Fitting a nanobody to a nematode acetyltransferase

This site asks a binder to solve two chemical problems at once. Aromatic and aliphatic side chains on the target's strands offer a greasy surface to cover, while nearby charges and backbone groups need polar partners if they are to give up their water. The target is a GNAT-family acetyltransferase domain-containing protein from Ditylenchus destructor.

Target sequence: MMNFQVWPGIDTYTGVYCTFAFGAFIEEKADETTLEQLVGAIALNDVVPFRREEYTRILNDDAEKYGYITYFLTHPDTKYRGQGIGSNLYRKVLAEYKKRFKRNKYGLFLDVGQRKLEQKKMYEHLGLRKVGEFGYGESDVDDVYAITWNTS

Starting nanobody: QVQLVESGGGLVQAGGSLRLSCAASGRTYSVINVGWFRQAPGKEREFVAAIYLAFGMTYYADSVKGRFTISRDNAKNTVYLQMNSLKPEDTAVYYCAADGDPKGLDIEEEDYDYWGQGTQVTVSS

The two are predicted to dock like this:
């Protein structure tokens, strides 16, 4: 069925190292063989690796107190929809992050292109809220979403 | 700030194979997704295949699944489209495209910021 694999670090095309990541896999049958299809991934850095000053202003708090979700994606094929891939990946990264960094962190945040409407709906469903915007120019703006731990 | 150059197109008989290349240059660290699209005469451009470079996650249009394979060579900043069992309906100009948004595997052409010039693939019957 759906299987999850933890990765201690992800070598990316950009060379950006992630603190850890989870991949979600579903078994696919091809003739008489069974193959695993990667159907989603989520990657986290324990501290955002760039633009810390900008994110500190957006969060209105020290960005180093927050984890940064670097990648969060689900496979676009409609046959994988409705299986909770995104929410399961989020729960796993959240559980692992709290386990590793308990009491030292205040929450998580990510940024997403403003046109990614379905992704933003998913983030809100998971409990993240828009806290600001970050632009690379007038037409290249990301929304910043964050969630804060219950520390009381 | 990213340039994409396709190559490998040509004329091939039905049942044959071709391998397209998409070479990226410039600020290639901004490239997260690479996709192939195609446009036949008188038709709208349609999605063919895409790869999310960070994890190697791939997606194929139903019309090419099982016949086409998208892959990458990170050392050469190049993405390939291996096209097998070609059919006359695969005749089109093939474009590679790139997007720098890391929050999804893009299959809609409006999500791609950079486009190559296209390479002609003609499959004769």
């Amino acid at each position: 069925m759906m299987n999850f694999q933890v990765w201690p670090g992800i070598d990316t095309y950009t060379g950006v190292y992630c603190t850890f990541a989870f991949g979600a896999f579903i078994e696919e049958k091809a003739d008489e063989t069974t193959l695993e299809q990667l159907v989603g991934a989520i990657a986290l850095n324990d501290v955002v690796p760039f633009r810390r000053e900008e994110y500190t202003r957006i969060l209105n708090d020290d960005a180093e107190k927050y984890g940064y979700i670097t990648y969060f994606l689900t496979h676009p094929d409609t046959k994988y929809r409705g299986q909770g891939i995104g929410s399961n990946l989020y729960r796993k990264v959240l559980a692992e992050y709290k386990k590793r960094f308990k009491r030292n962190k205040y929450g998580l945040f990510l940024d997403v292109g403003q046109r990614k409407l379905e992704q933003k709906k998913m983030y809100e469903h998971l409990g993240l809220r828009k806290v600001g915007e970050f632009g690379y120019g007038e037409s290249d703006v990301d929304d910043v979403y964050a969630i804060t731990w219950n520390t009381s | 700030q990213v340039q994409l150059v396709e190559s490998g197109g040509g004329l091939v008989q039905a049942g044959g194979s071709l391998r397209l290349s998409c070479a990226a240059s410039g600020r290639t660290y901004s490239v997260i997704n690479v996709g192939w699209f195609r446009q036949a005469p008188g038709k709208e451009r349609e999605f063919v295949a895409a790869i999310y470079l960070a994890f190697g996650m791939t997606y194929y249009a139903d019309s090419v699944k099982g016949r086409f394979t998208i892959s990458r060579d990170n050392a050469k900043n190049t993405v390939y489209l291996q096209m097998n069992s070609l059919k006359p309906e695969d005749t089109a100009v093939y474009y590679c495209a790139a997007d720098g948004d890391p929050k999804g595997l893009d299959i809609e052409e409006e999500d791609y910021d950079y486009w190559g010039q296209g390479t002609q693939v003609t499959v004769s019957s």

Residues are numbered sequentially along each chain, not by an antibody scheme. All structures and binding effects here come from computed models of the complex, not from measurement. At the outset, the binder's CDR2 lies across target Y71, L73 and H75, CDR3 reaches target D111 and K116, and CDR1 touches target Y13 and T14. Each mutant is built on and compared with the template, the best design so far.

E110L, in CDR3, is expected to leave binding as is. The glutamate only grazes target R115, and the leucine mutant forms a hydrogen bond to it through its backbone, which needs no particular side chain. The template keeps E110.

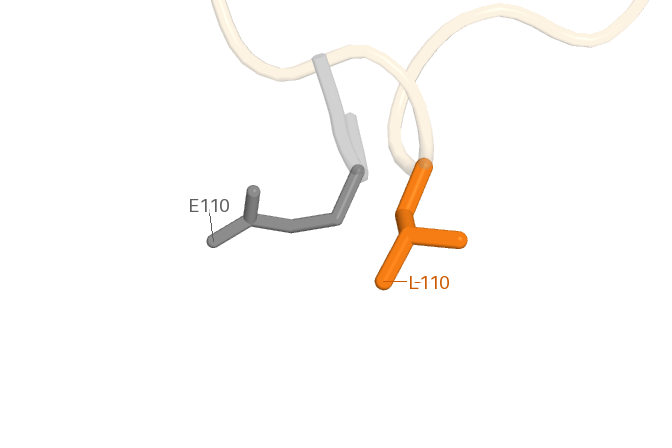
Close-up of E110L, with the old side chain gray and the new one orange; target residues, blue in these views, are too distant to appear here. The close-ups each come from a single predicted structure, whose polar contacts are dashed; the text counts only contacts that most of the models share.

The P102R substitution in CDR3 greatly enhances predicted affinity for the target. Proline rests against target Y71. Arginine keeps that contact, adds target T70 and forms a backbone-to-backbone hydrogen bond with target F72. Proline has no amide hydrogen to donate, so replacing it probably lets the loop pair with the target strand. Nearby, binder D101 trades a hydrogen bond to target G113 for a salt bridge with K116. This mutant becomes the template.

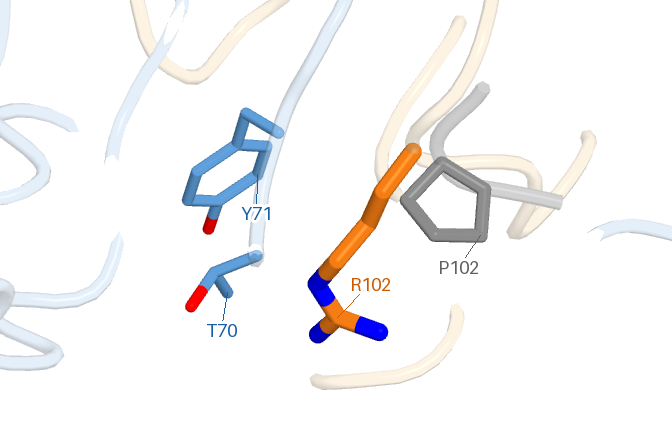
P102R beside target T70 and Y71.

The modelled interface after R102T is plausibly as stable as before. Threonine preserves the Y71 contact and the backbone bond to F72, and it hydrogen-bonds to the backbone of target T70. That such different side chains perform alike suggests the earlier gain owes more to the backbone than to arginine's charge. R102 stays.

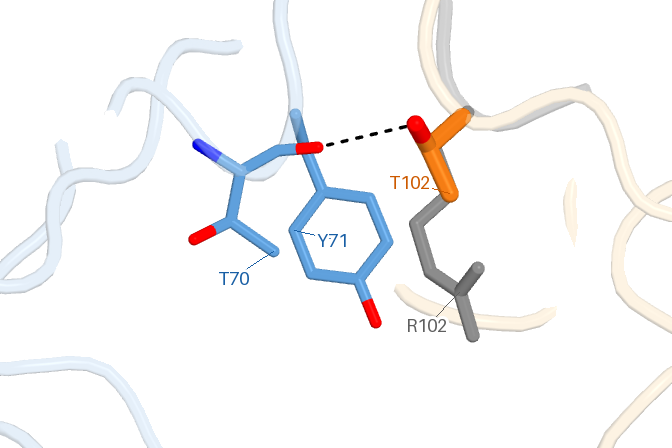
R102T beside target T70 and Y71.

Our model suggests that Y59F, in CDR2, does not affect recognition of the target. Either ring lies against target H75, P76 and D77, so the hydroxyl appears dispensable. A hydrogen bond from framework N77 to target Y13 disappears at no evident cost. The template is unchanged.

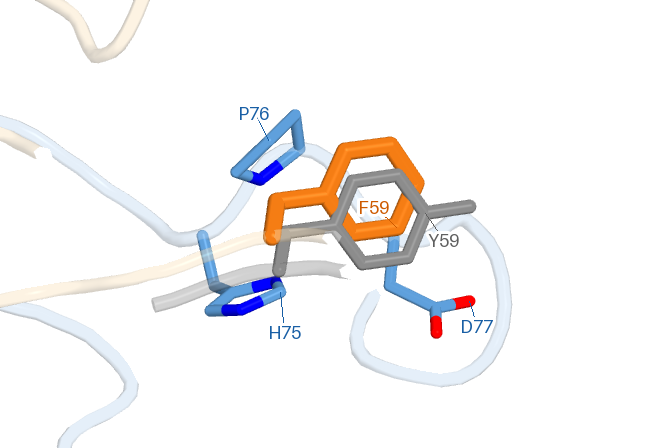
Y59F with target H75, P76 and D77.

D101P+I107L+D111N, all in CDR3, is expected to weaken binding severely. In the template, binder D101 pairs with target K116, binder D111 lies at the fringe of that lysine, and I107 touches target P76. The mutant cannot be placed reliably on the target. Lost charges or a proline-constrained loop could be responsible, but the substitutions cannot be judged separately, and none is kept.

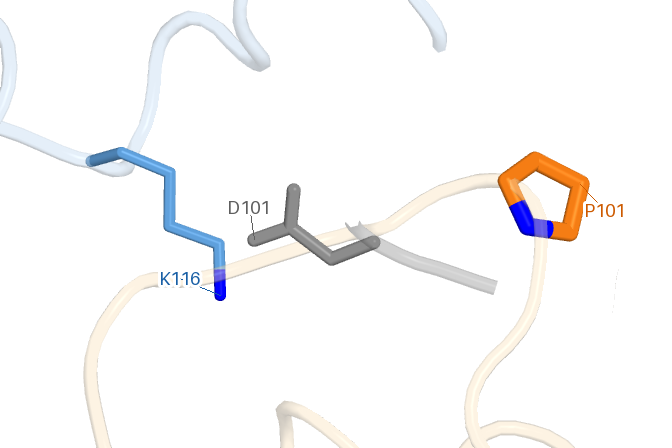
D101P near target K116, with the mutant laid onto the template's pose.

The L53D substitution in CDR2 reduces predicted affinity. Leucine leans on target Y13, whereas aspartate hydrogen-bonds to the Y13 backbone and to target Y71. Meanwhile binder Y52 loses target Y71 and L73, and binder F55 loses Y71. The new polar bonds apparently fail to repay the disturbed aromatic packing and the cost of stripping water from a carboxylate. L53 stays.

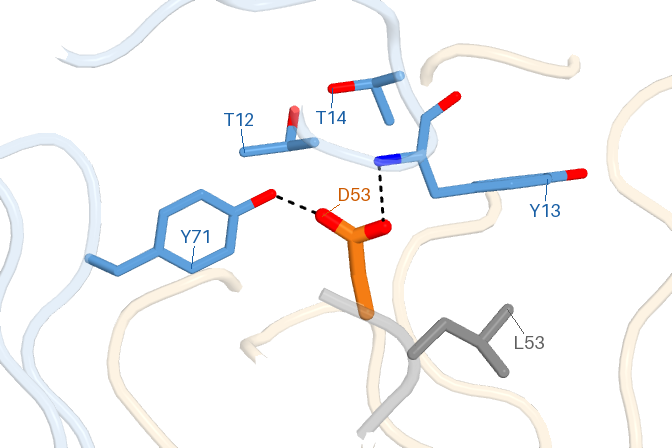
L53D among target T12, Y13, T14 and Y71.

The interface after D101G is plausibly far less stable, as no dependable model of the complex emerges. Glycine removes the side chain that meets target K116 and also makes the CDR3 backbone more flexible. Either effect could matter, and the substitution is dropped.

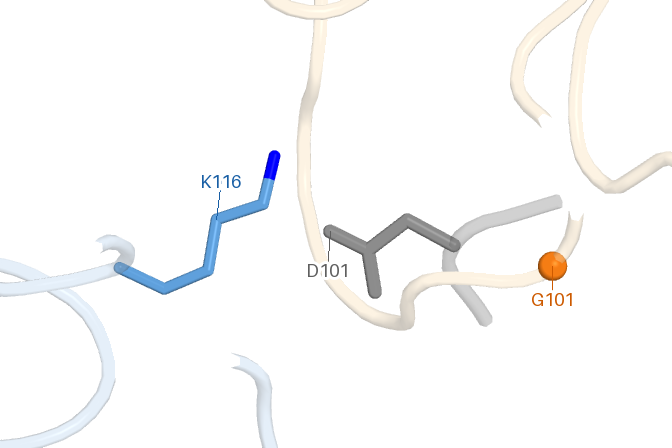
D101G near target K116, with the mutant laid onto the template's pose.

Our model suggests that D101E makes little difference to recognition. The longer acid still touches target K116 and gains a hydrogen bond to the G113 backbone, but it loses the salt bridge and approaches the like charge of target D142. Gains and losses may roughly cancel, and the template stands.

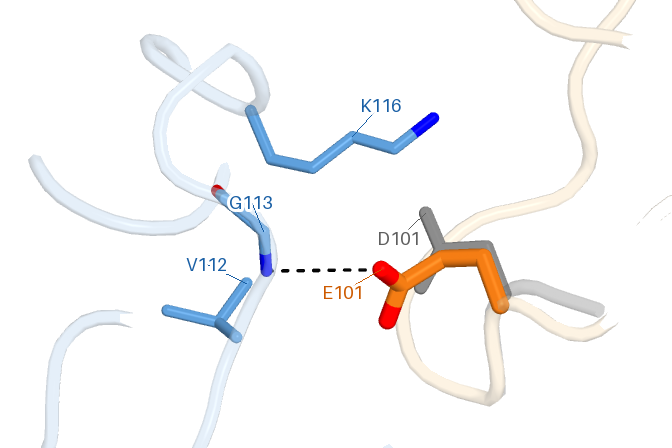
D101E with target V112, G113 and K116.

M57P, in CDR2, is expected to weaken binding sharply. Methionine stretches across target L38, V39, L73 and H75, while the proline mutant finds no convincing binding mode. Proline probably cannot span this largely hydrophobic patch and may also distort the backbone. It is not adopted.

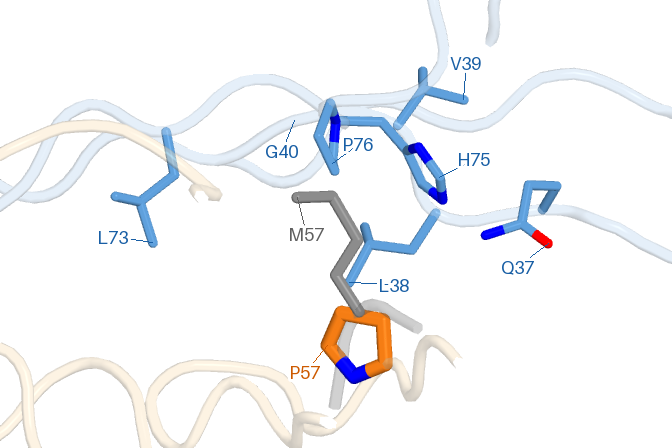
M57P facing target L38, V39, L73, H75 and their neighbours.

The M57S substitution greatly reduces predicted affinity, again leaving the binder without a reliable placement. Serine imposes none of proline's backbone restrictions, so the simplest explanation for both results is the loss of a sizeable nonpolar side chain. M57 stays.

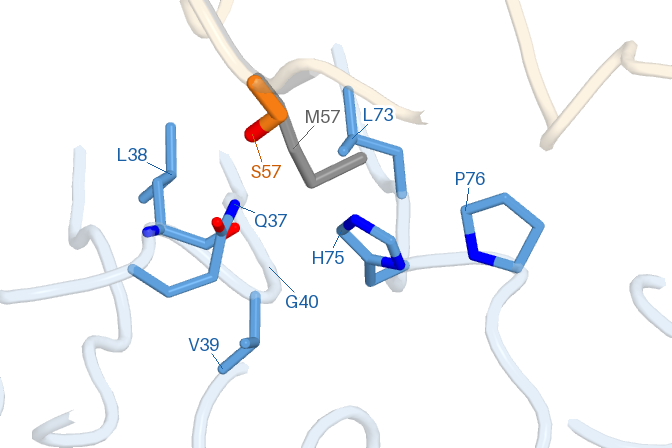
M57S facing target L38, V39, L73 and H75, with the mutant laid onto the template's pose.

The modelled interface after Y52L+A54L+Y59N is plausibly much less stable. In the template's CDR2, Y52 covers target Y71 and L73, A54 touches Y71, and Y59 covers target H75 through D77. The mutant yields no trustworthy complex. Removing the rings or crowding position 54 could explain this, but no single substitution can be blamed. All are discarded.

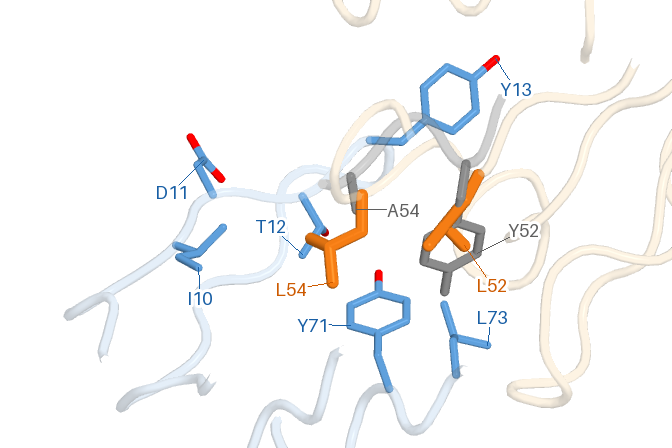
Y52L and A54L near target T12, Y13, Y71 and L73.

Our model suggests that I107V does not affect recognition. Valine is a carbon shorter but still reaches target P76, so this CDR3 contact seems content with either branched side chain. The template retains I107.

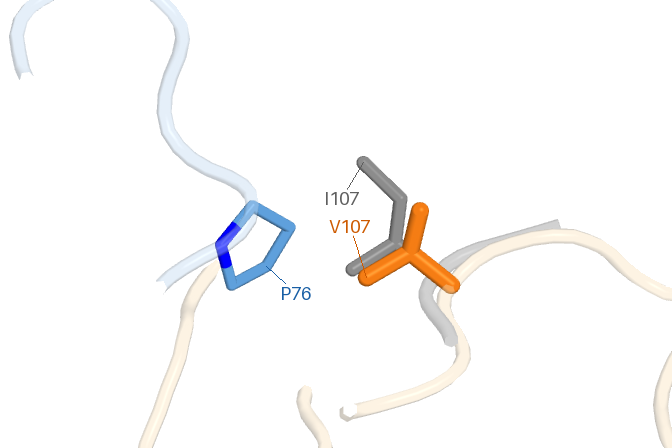
I107V beside target P76.

F55Y, in CDR2, is expected to weaken binding. Both rings sit among target W7, A41, Y71 and L73, although the mutant loses the salt bridge from framework K65 to target D77. The ring's contacts do not explain the decline, but a hydroxyl may be costly to bury in so nonpolar a pocket. F55 stays.

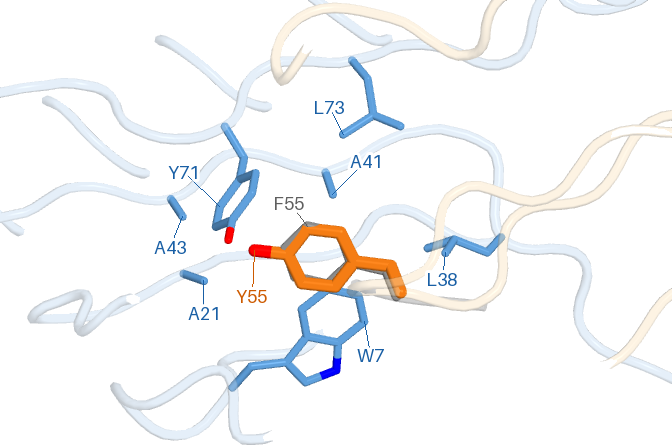
F55Y among target W7, A41, Y71, L73 and their neighbours.

The D101N substitution enhances predicted affinity for the target. Asparagine stays against target K116 but gives up the salt bridge, so the contacts alone do not account for the gain. A neutral amide may be cheaper to desolvate, especially with target D142 nearby. Taken with the glycine and glutamate results, this suggests that position 101 needs a side chain but not a charge. This mutant becomes the template.

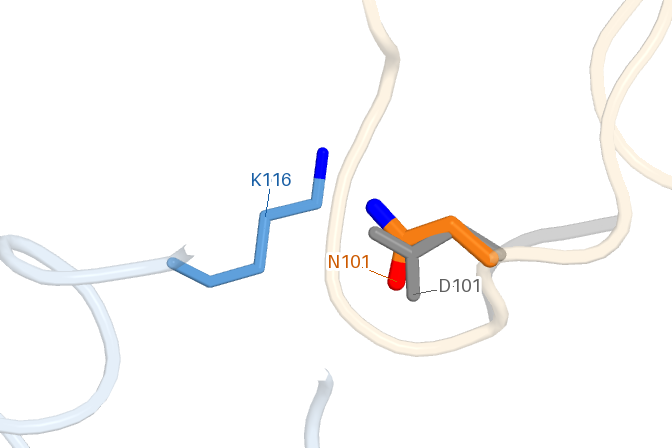
D101N beside target K116.

The interface after Y59G+N101R+D111S is plausibly far less stable, with no credible bound arrangement predicted. The mutant removes the ring over target H75 and P76, puts a positive charge where N101 meets target K116, and deletes the salt bridge that binder D111 now makes to that lysine. Each could hurt, and their shares are unknown. The template is unchanged.

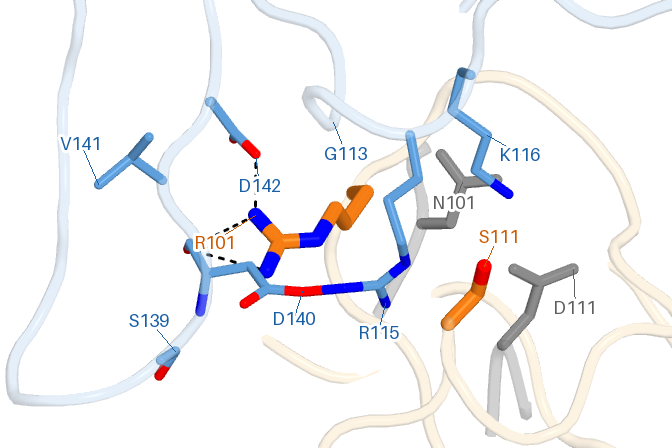
N101R and D111S near target R115, K116, D140 and D142.

Our model suggests that Y29S+S30E+A54V enhances recognition of the target. In CDR1, position 29 only brushes target T14 and position 30 makes no lasting contact, before or after. In CDR2, valine keeps alanine's contact with target Y71 and adds T12. Binder M57 also gains target T74, while R102 loses T70. Snugger filling by valine is an attractive explanation, but it is not tested alone. All three substitutions enter the template.

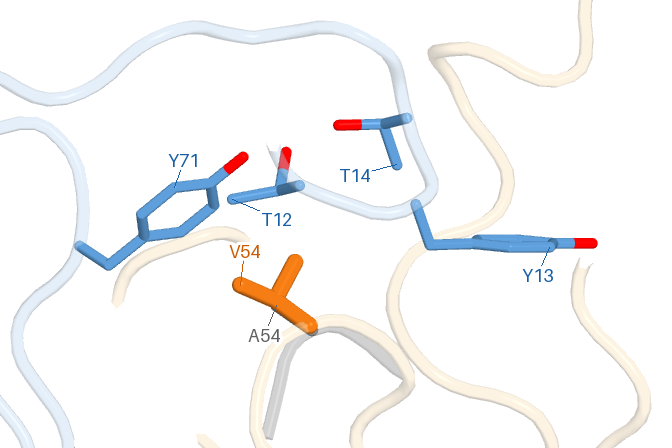
A54V with target T12, Y13, T14 and Y71.

L53F is expected to weaken binding. Leucine touches target Y13, but phenylalanine holds no consistent contact with the target. Since aspartate also does worse here, the position seems to reward leucine's shape as well as its nonpolar character. L53 stays.

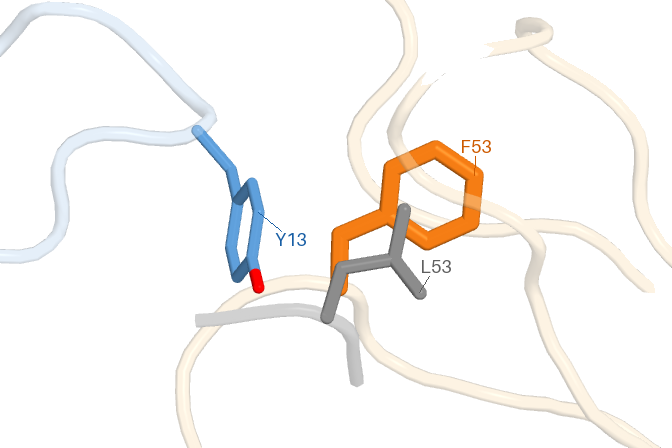
L53F beside target Y13.

The S29Y+Y52N+M57L combination is predicted to be neutral with respect to affinity. The restored Y29 again only skims target T14. N52 keeps target L73 but loses Y71, and L57 holds target L38, V39, L73 and H75 while giving up G40 and T74. Leucine thus seems able to do most of methionine's job, and a ring at 52 appears optional in this setting, though the substitutions could offset one another. The template is retained.

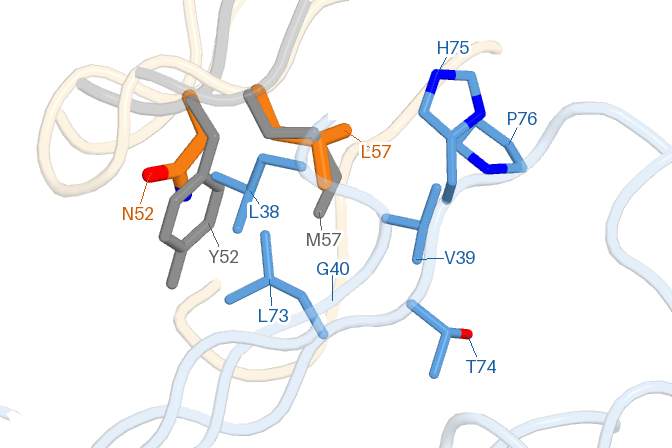
Y52N and M57L with target L38, V39, L73, H75 and their neighbours.

The best design overall carries Y29S+S30E+A54V+D101N+P102R. Its interface is modelled with confidence, and it is predicted to bind far better than the starting nanobody.

Final sequence: QVQLVESGGGLVQAGGSLRLSCAASGRTSEVINVGWFRQAPGKEREFVAAIYLVFGMTYYADSVKGRFTISRDNAKNTVYLQMNSLKPEDTAVYYCAADGNRKGLDIEEEDYDYWGQGTQVTVSS

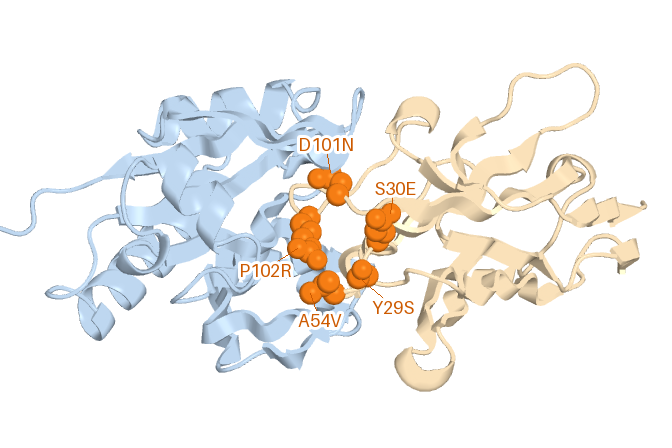
The final complex, with the target pale blue, the binder pale orange and side chains that differ from the start shown as orange spheres.

The predictions favor a binder that covers the target's nonpolar strand surface with CDR2. That means phenylalanine at 55 in the pocket of target W7, A41, Y71 and L73, methionine or perhaps leucine at 57 over target L38 and V39, and leucine at 53 against target Y13. Either tyrosine or phenylalanine serves at 59 over target H75 and P76, and valine fits at 54.

In CDR3, they favor a residue at 102 whose backbone can bond to target F72, and a neutral amide at 101 beside target K116. The best model also retains salt bridges from binder K103 to target D111 and from binder D106 and D111 to target K116, though none is tested alone. Positions 107 and 110 tolerate the changes tried. The choices to avoid are proline at 102, glycine at 101, proline or serine at 57, tyrosine at 55, and aspartate or phenylalanine at 53.